The binder covers two stretches of strand and their adjoining loops on a spore coat protein from Alicyclobacillaceae. This surface mixes hydrophobic side chains with histidines, charged residues and accessible backbone.

Target sequence: MLEGCTMTPSEGHDVSIRGRKNIEVTGVSSVESFDVNQFSLITSGGPLAIRGTNLHMKHLDLEEGVVVIEGTLSSLDYTVDGKNSKKSLAKRLLR

Starting binder, a nanobody: DVQLQASGGGSVQAGGSLRLSCVASQNILRLGFMGWYRQVPGSQRERVALIHRDSKDYAGSVEGRFTISRDNAKNSIYLQMNNLKPEDSAVYYCRAQGKRDYWGQGTQVTVSS

This is the structural model for those sequences.
Amino acid sequence: MLEGCTMTPSEGHDVSIRGRKNIEVTGVSSVESFDVNQFSLITSGGPLAIRGTNLHMKHLDLEEGVVVIEGTLSSLDYTVDGKNSKKSLAKRLLR
Amino acid sequence: DVQLQASGGGSVQAGGSLRLSCVASQNILRLGFMGWYRQVPGSQRERVALIHRDSKDYAGSVEGRFTISRDNAKNSIYLQMNNLKPEDSAVYYCRAQGKRDYWGQGTQVTVSS
């Protein structure tokens, strides 16, 4: 039994896709932007762009880190997690 | 501890317009997502519109007719509802959703044909 031994909620990132129409994302720490064609999320699995058409936020629970998106899914793109946002910002300023 | 006060409901004929207001008792920049939900008796509350930073989301049934906006200086969000239809009749609630979830009272919108 593993009850109470797992104390790392940031590791619980999953994406569930039902019928290409319902996308449930867990492990979400923030929603950076969204519109009918794209959601940009920060997850414990890294930054994630969800692209499609007629995308809408069906459910949002940042206490549990859950976002549910309805619409027609085209693609999922995990942007480079290893870019380290702090380093990337510094490189842009120093260029 | 956060209070949300919705107002601006009323009765209009189909095709008319109403503007709802929701005033928060705290700085709305710290409240996370803000939005409007509506409920008809016997149904669950349904999302109408959300706003966060520069992003907005609308339910398909109101797309192109409703506009959510925010005025940070007044700690307020608004819902401009144009071309109203009888199916838009409901109690409208504002919501702030971030680390905690806050609901306002309701304001009734009634659209007669």

The structures and binding effects described here all come from computation; none is measured. Numbering is sequential along each chain, rather than by an antibody scheme.

Initially, binder F33, L50 and H52 lie against a hydrophobic patch around target F34 and M57, while binder R47, S55, D57 and Q97 hydrogen-bond to the target's backbone.

Problem: What does Q97D, in CDR3, do to the starting binder?

Solution: The variant is predicted to bind far better and becomes the running best. Glutamine touches target L60 and hydrogen-bonds to its backbone. The shorter aspartate keeps a bond there and also contacts and bonds to target H59, a plausible partner for a carboxylate. The pose shifts too, moving binder F33 from target V31, F34 and L62 toward K58 and H59, so the gain may involve more than the new bond.

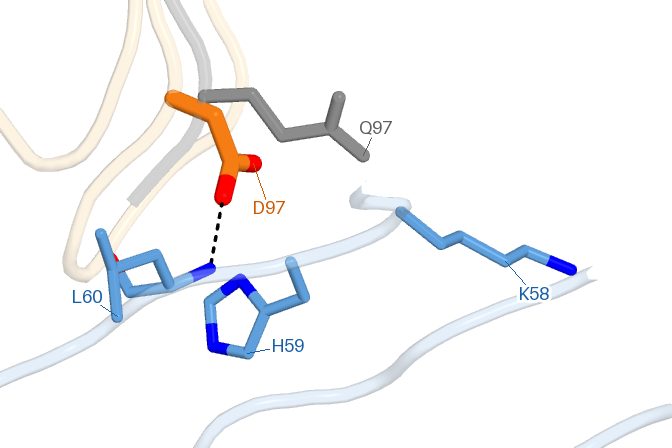
Q97D near target K58, H59 and L60, with the old binder laid onto the new pose (old side chain gray, new orange, target blue). These views use one predicted model apiece and draw its polar contacts as dashes; the text goes by what most predictions agree on, which may be fewer bonds.

Problem: How does the binder fare with F33V+S55N, in CDR1 and CDR2?

Solution: It is predicted to bind far worse. In the running best, F33 lies along target M57 to L60, and S55 hydrogen-bonds to the backbone of target F34. The variant has no reliable pose, and this pairing cannot separate the two effects.

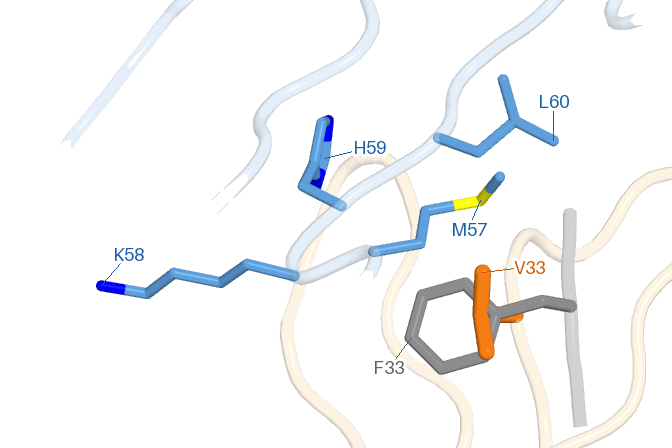
F33V beside target M57, K58, H59 and L60.

Problem: What follows from R95Y in the binder's CDR3?

Solution: Predicted binding is much worse. Arginine hydrogen-bonds to the backbone of target K58, whereas tyrosine only grazes that residue. A rigid ring probably cannot place a donor where the long, flexible arginine does.

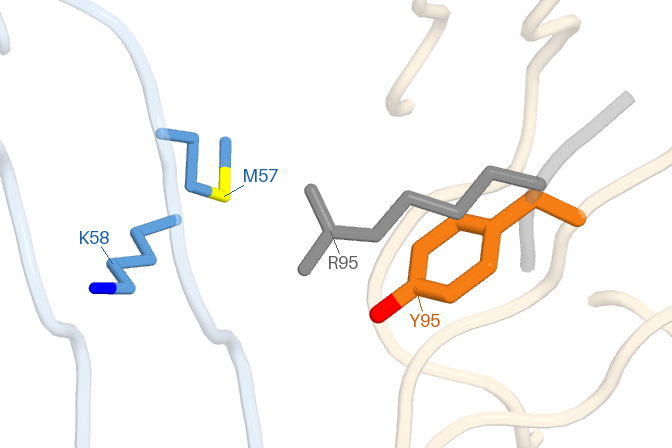
R95Y with target M57 and K58.

Problem: What about Y58R, in the binder's CDR2?

Solution: This variant is predicted to bind far worse. Tyrosine only brushes target V36, yet with arginine the binder cannot be placed with confidence. So faint a contact does not explain the loss.

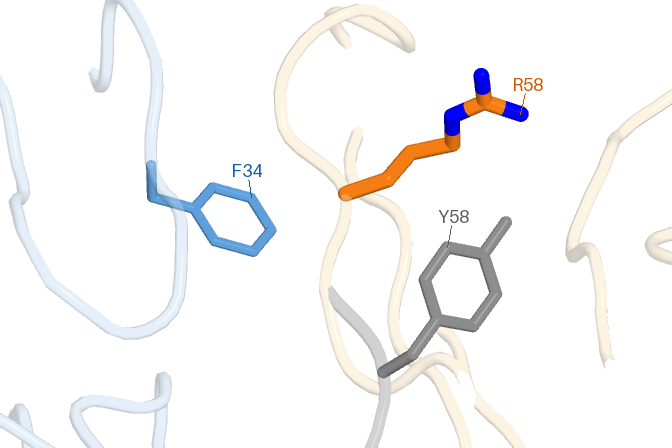
Y58R near target F34, with the variant laid onto the earlier pose.

Problem: What does the binder change S55N do alone?

Solution: It is predicted to bind far worse. Asparagine still rests against target S33 and F34, but its backbone hydrogen bond goes to target E32 instead of F34. Binder H52 and D57 also lose touch with target M57 and V36, respectively. Serine's short reach seems to suit this strand.

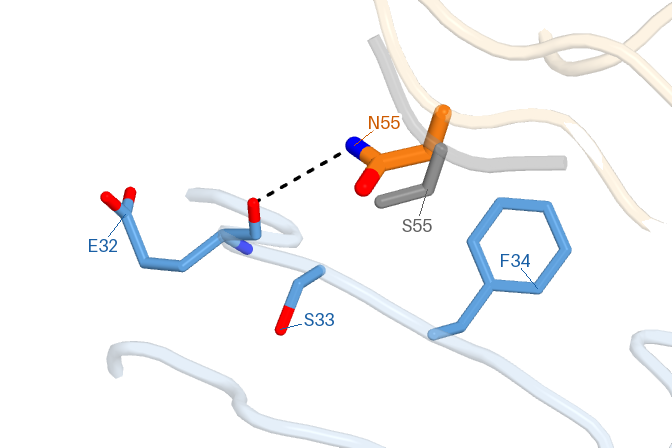
S55N beside target E32, S33 and F34.

Problem: How does R30D+H52L, in CDR1 and CDR2, affect the binder?

Solution: The variant is predicted to bind better, and both changes carry forward. Position 30 stays peripheral, skimming target L62 instead of E63. Leucine at 52 keeps histidine's contacts with target V31 and F34 but gives up M57 and L60. Binder R53 and G98 gain hydrogen bonds to the backbone of target E32 and L62, respectively. Leucine may suit its nonpolar neighbours, but neither change can be credited alone.

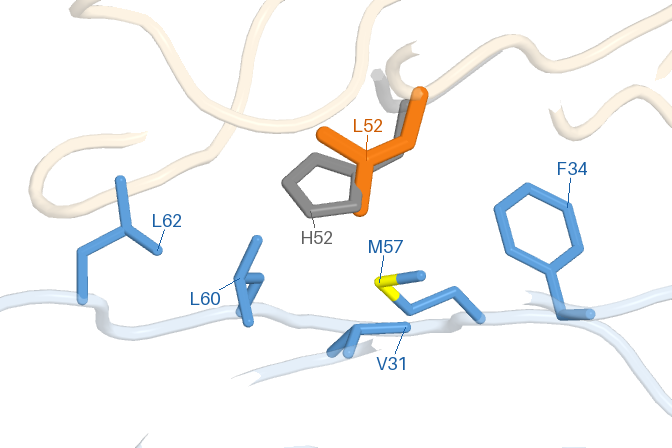
H52L among target V31, F34, M57, L60 and L62.

Problem: What is the effect of K99H in the binder's CDR3?

Solution: Predicted to bind better, this variant becomes the running best. Lysine forms a salt bridge with target E63; histidine contacts and hydrogen-bonds to both target D61 and E63. Engaging both acids with a compact ring apparently outweighs the lost salt bridge.

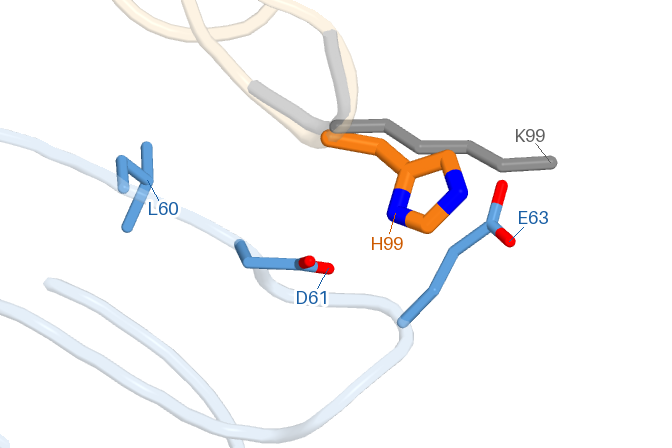
K99H with target L60, D61 and E63.

Problem: What happens with F33Y in the binder's CDR1?

Solution: The variant is predicted to bind much worse. Phenylalanine sits against target M57, K58, H59 and L60, and tyrosine yields no dependable pose. Its added hydroxyl may lack room or a bonding partner.

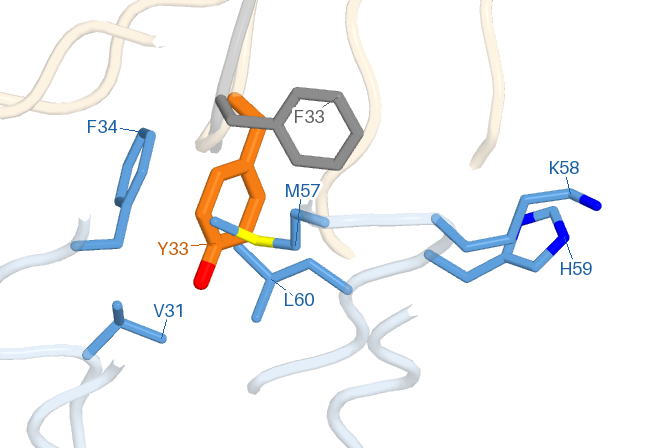
F33Y laid onto the earlier pose, with target V31, F34 and M57 to L60.

Problem: How does R53W, in the binder's CDR2, compare with the running best?

Solution: Binding is predicted to be far worse. Arginine hydrogen-bonds to the backbone of target V31 and E32. Tryptophan leaves the pose uncertain, and its bulky ring probably cannot reproduce those bonds.

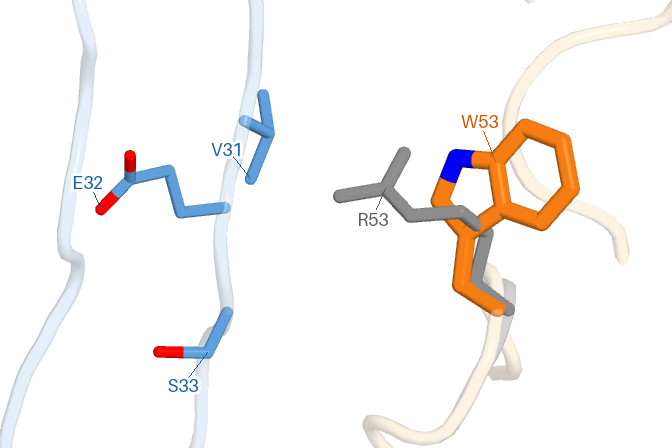
R53W beside target V31, E32 and S33.

Problem: What does D57Y do in the same binder loop?

Solution: This variant is predicted to bind far worse. Aspartate nestles against target F34 and V36. Although a ring might seem suited to such neighbours, no trustworthy pose emerges, perhaps because tyrosine is too large.

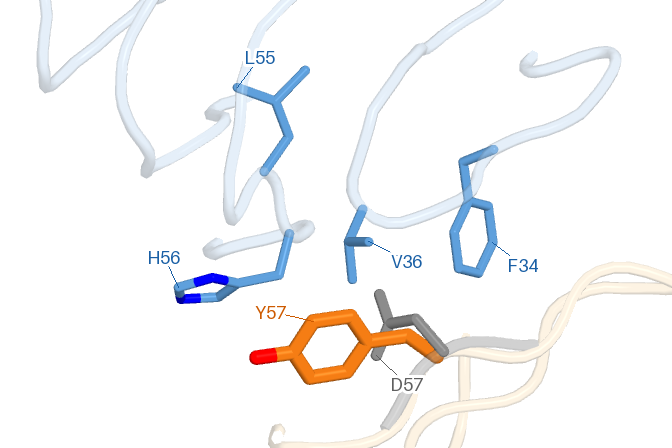
D57Y laid onto the earlier pose, near target F34, V36, L55 and H56.

Problem: What comes of R53G+S55T in the binder's CDR2?

Solution: Much worse binding is predicted. The original residues bond to the backbone of target V31, E32 and F34; the variant's placement is unresolved. Glycine removes arginine's donors and threonine adds a methyl group beside the strand, so either could be responsible.

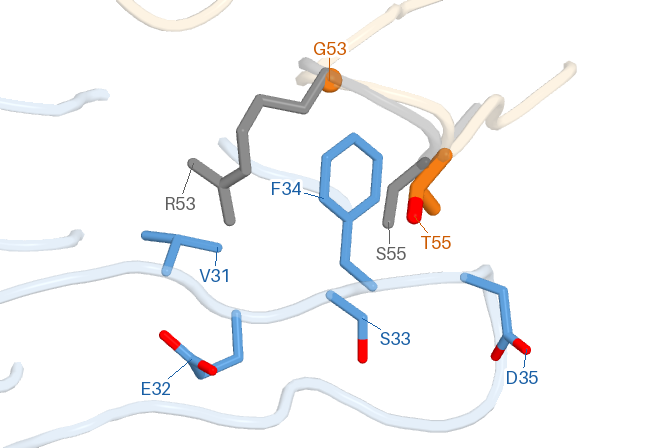
R53G+S55T laid onto the earlier pose, along target V31 to D35.

Problem: How does the binder respond to G98D in CDR3?

Solution: It is predicted to bind far worse. Glycine makes a backbone-to-backbone hydrogen bond with target L62, while aspartate merely skims target L60. The bonds from binder R95 to target H59 and from binder D97 to target L60 also disappear, suggesting that a side chain here disturbs the loop's fit.

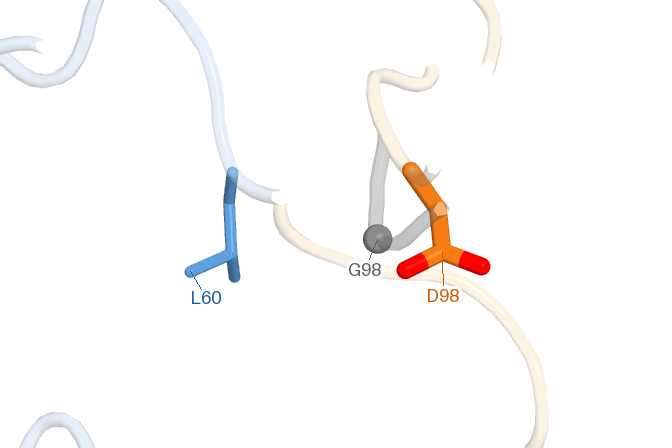
G98D next to target L60.

Problem: What does the binder change R95Y do in the present running best?

Solution: Again the variant is predicted to bind far worse. Arginine now bonds to target H59 as well as the K58 backbone, and tyrosine gives no convincing pose. The preference for arginine holds in both backgrounds.

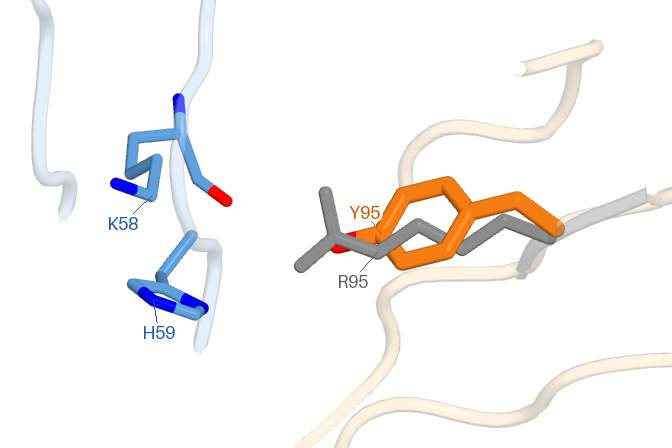
R95Y laid onto the earlier pose, with target K58 and H59.

Problem: What results from G32V in the binder's CDR1?

Solution: The prediction is for far worse binding. Glycine scarcely meets target L60, and with valine the pose is doubtful. The contacts offer little explanation, though a branched side chain might distort the loop beside binder F33.

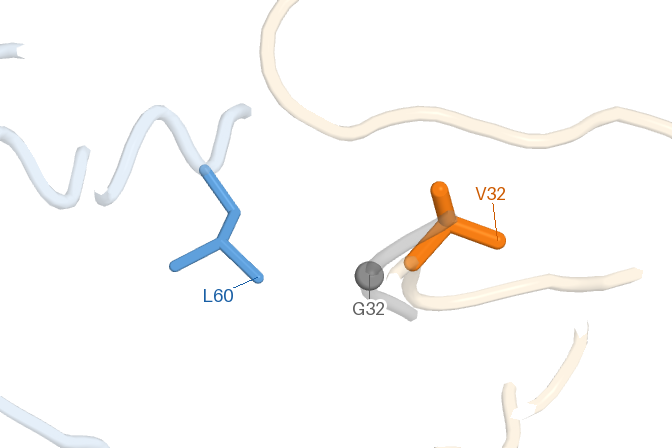
G32V near target L60.

Problem: How does S55H+D97H, in the binder's CDR2 and CDR3, turn out?

Solution: The variant is predicted to bind much worse. Serine bonds to the backbone of target F34, and aspartate to target H59 and the L60 backbone. With the histidines, no reliable arrangement is found. Larger rings could upset either site, and their shares are unknown.

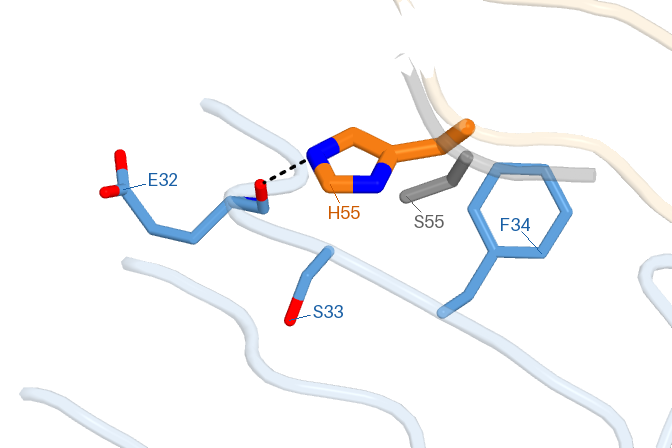
S55H beside target E32, S33 and F34.

Problem: What does R95K do in the binder's CDR3?

Solution: Predicted binding is far worse. Lysine keeps the charge but loses arginine's bonds to target K58 and H59 and finds no lasting partner. The pose shifts, with binder F33 leaving target H59 for V31, F34 and L62. Together with R95Y, this suggests a need for arginine's guanidinium group rather than charge alone.

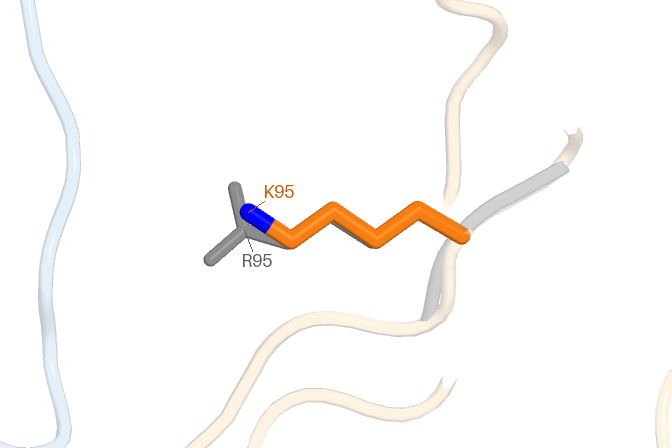
R95K with the old binder laid onto the new pose and no target residue close enough to draw.

Problem: What happens with G98S in the binder's CDR3?

Solution: This variant is predicted to bind far worse. Serine loses glycine's backbone bond to target L62 and only brushes L62 and E63. Binder R95 and H99 lose their bonds to target H59 and D61, respectively. Since neutral serine and charged aspartate both fare poorly, glycine's small size or backbone freedom probably matters.

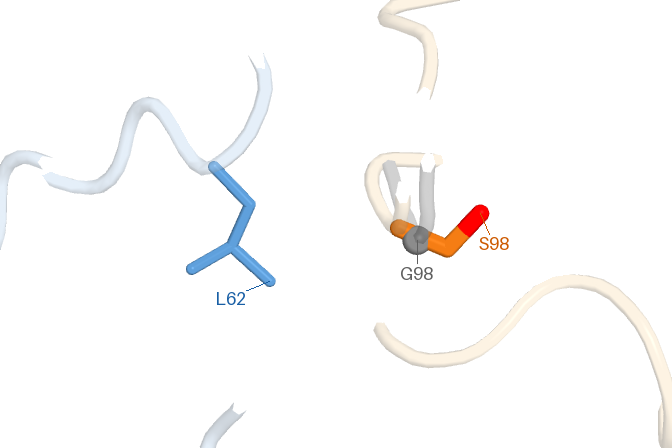
G98S near target L62, with the old binder laid onto the new pose.

The best design overall carries R30D+H52L+Q97D+K99H. It is predicted to bind far better than the start, with a confidently modelled interface.

Final sequence: DVQLQASGGGSVQAGGSLRLSCVASQNILDLGFMGWYRQVPGSQRERVALILRDSKDYAGSVEGRFTISRDNAKNSIYLQMNNLKPEDSAVYYCRADGHRDYWGQGTQVTVSS

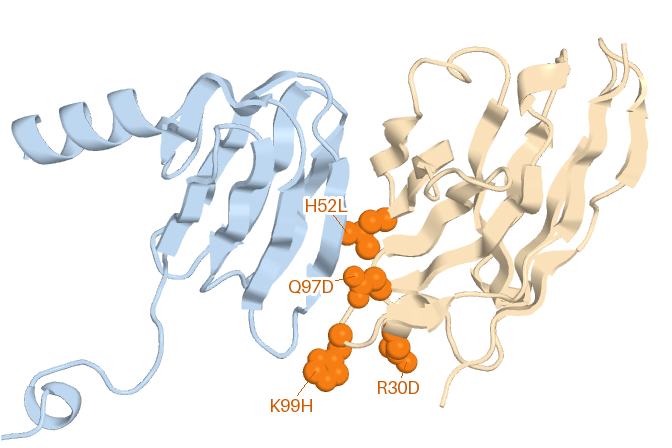
The final complex, with the target pale blue, the binder pale orange and side chains that differ from the start as orange spheres.

For this target, the predictions favor hydrophobic contact flanked by hydrogen bonds, many of them to backbone. Binder F33 lies along target M57 to L60, while leucines at binder positions 50 and 52 cover target V31, F34 and M57, although H52L is tested only together with R30D. In CDR2, the long donor R53 and the small hydroxyl of S55 hold the backbone of target V31, E32 and F34, and compact binder D57 fits against target F34 and V36.

In CDR3, the predictions favor arginine at 95 and aspartate at 97 around target H59, glycine at 98 for backbone pairing with target L62, and histidine at 99 for target D61 and E63. They disfavor the bulkier residues tried at binder positions 32, 53, 55, 57 and 98, as well as Y58R. Even the conservative binder changes F33Y, R95K and G98S carry large predicted losses, so chemical resemblance alone is a poor guide at these positions.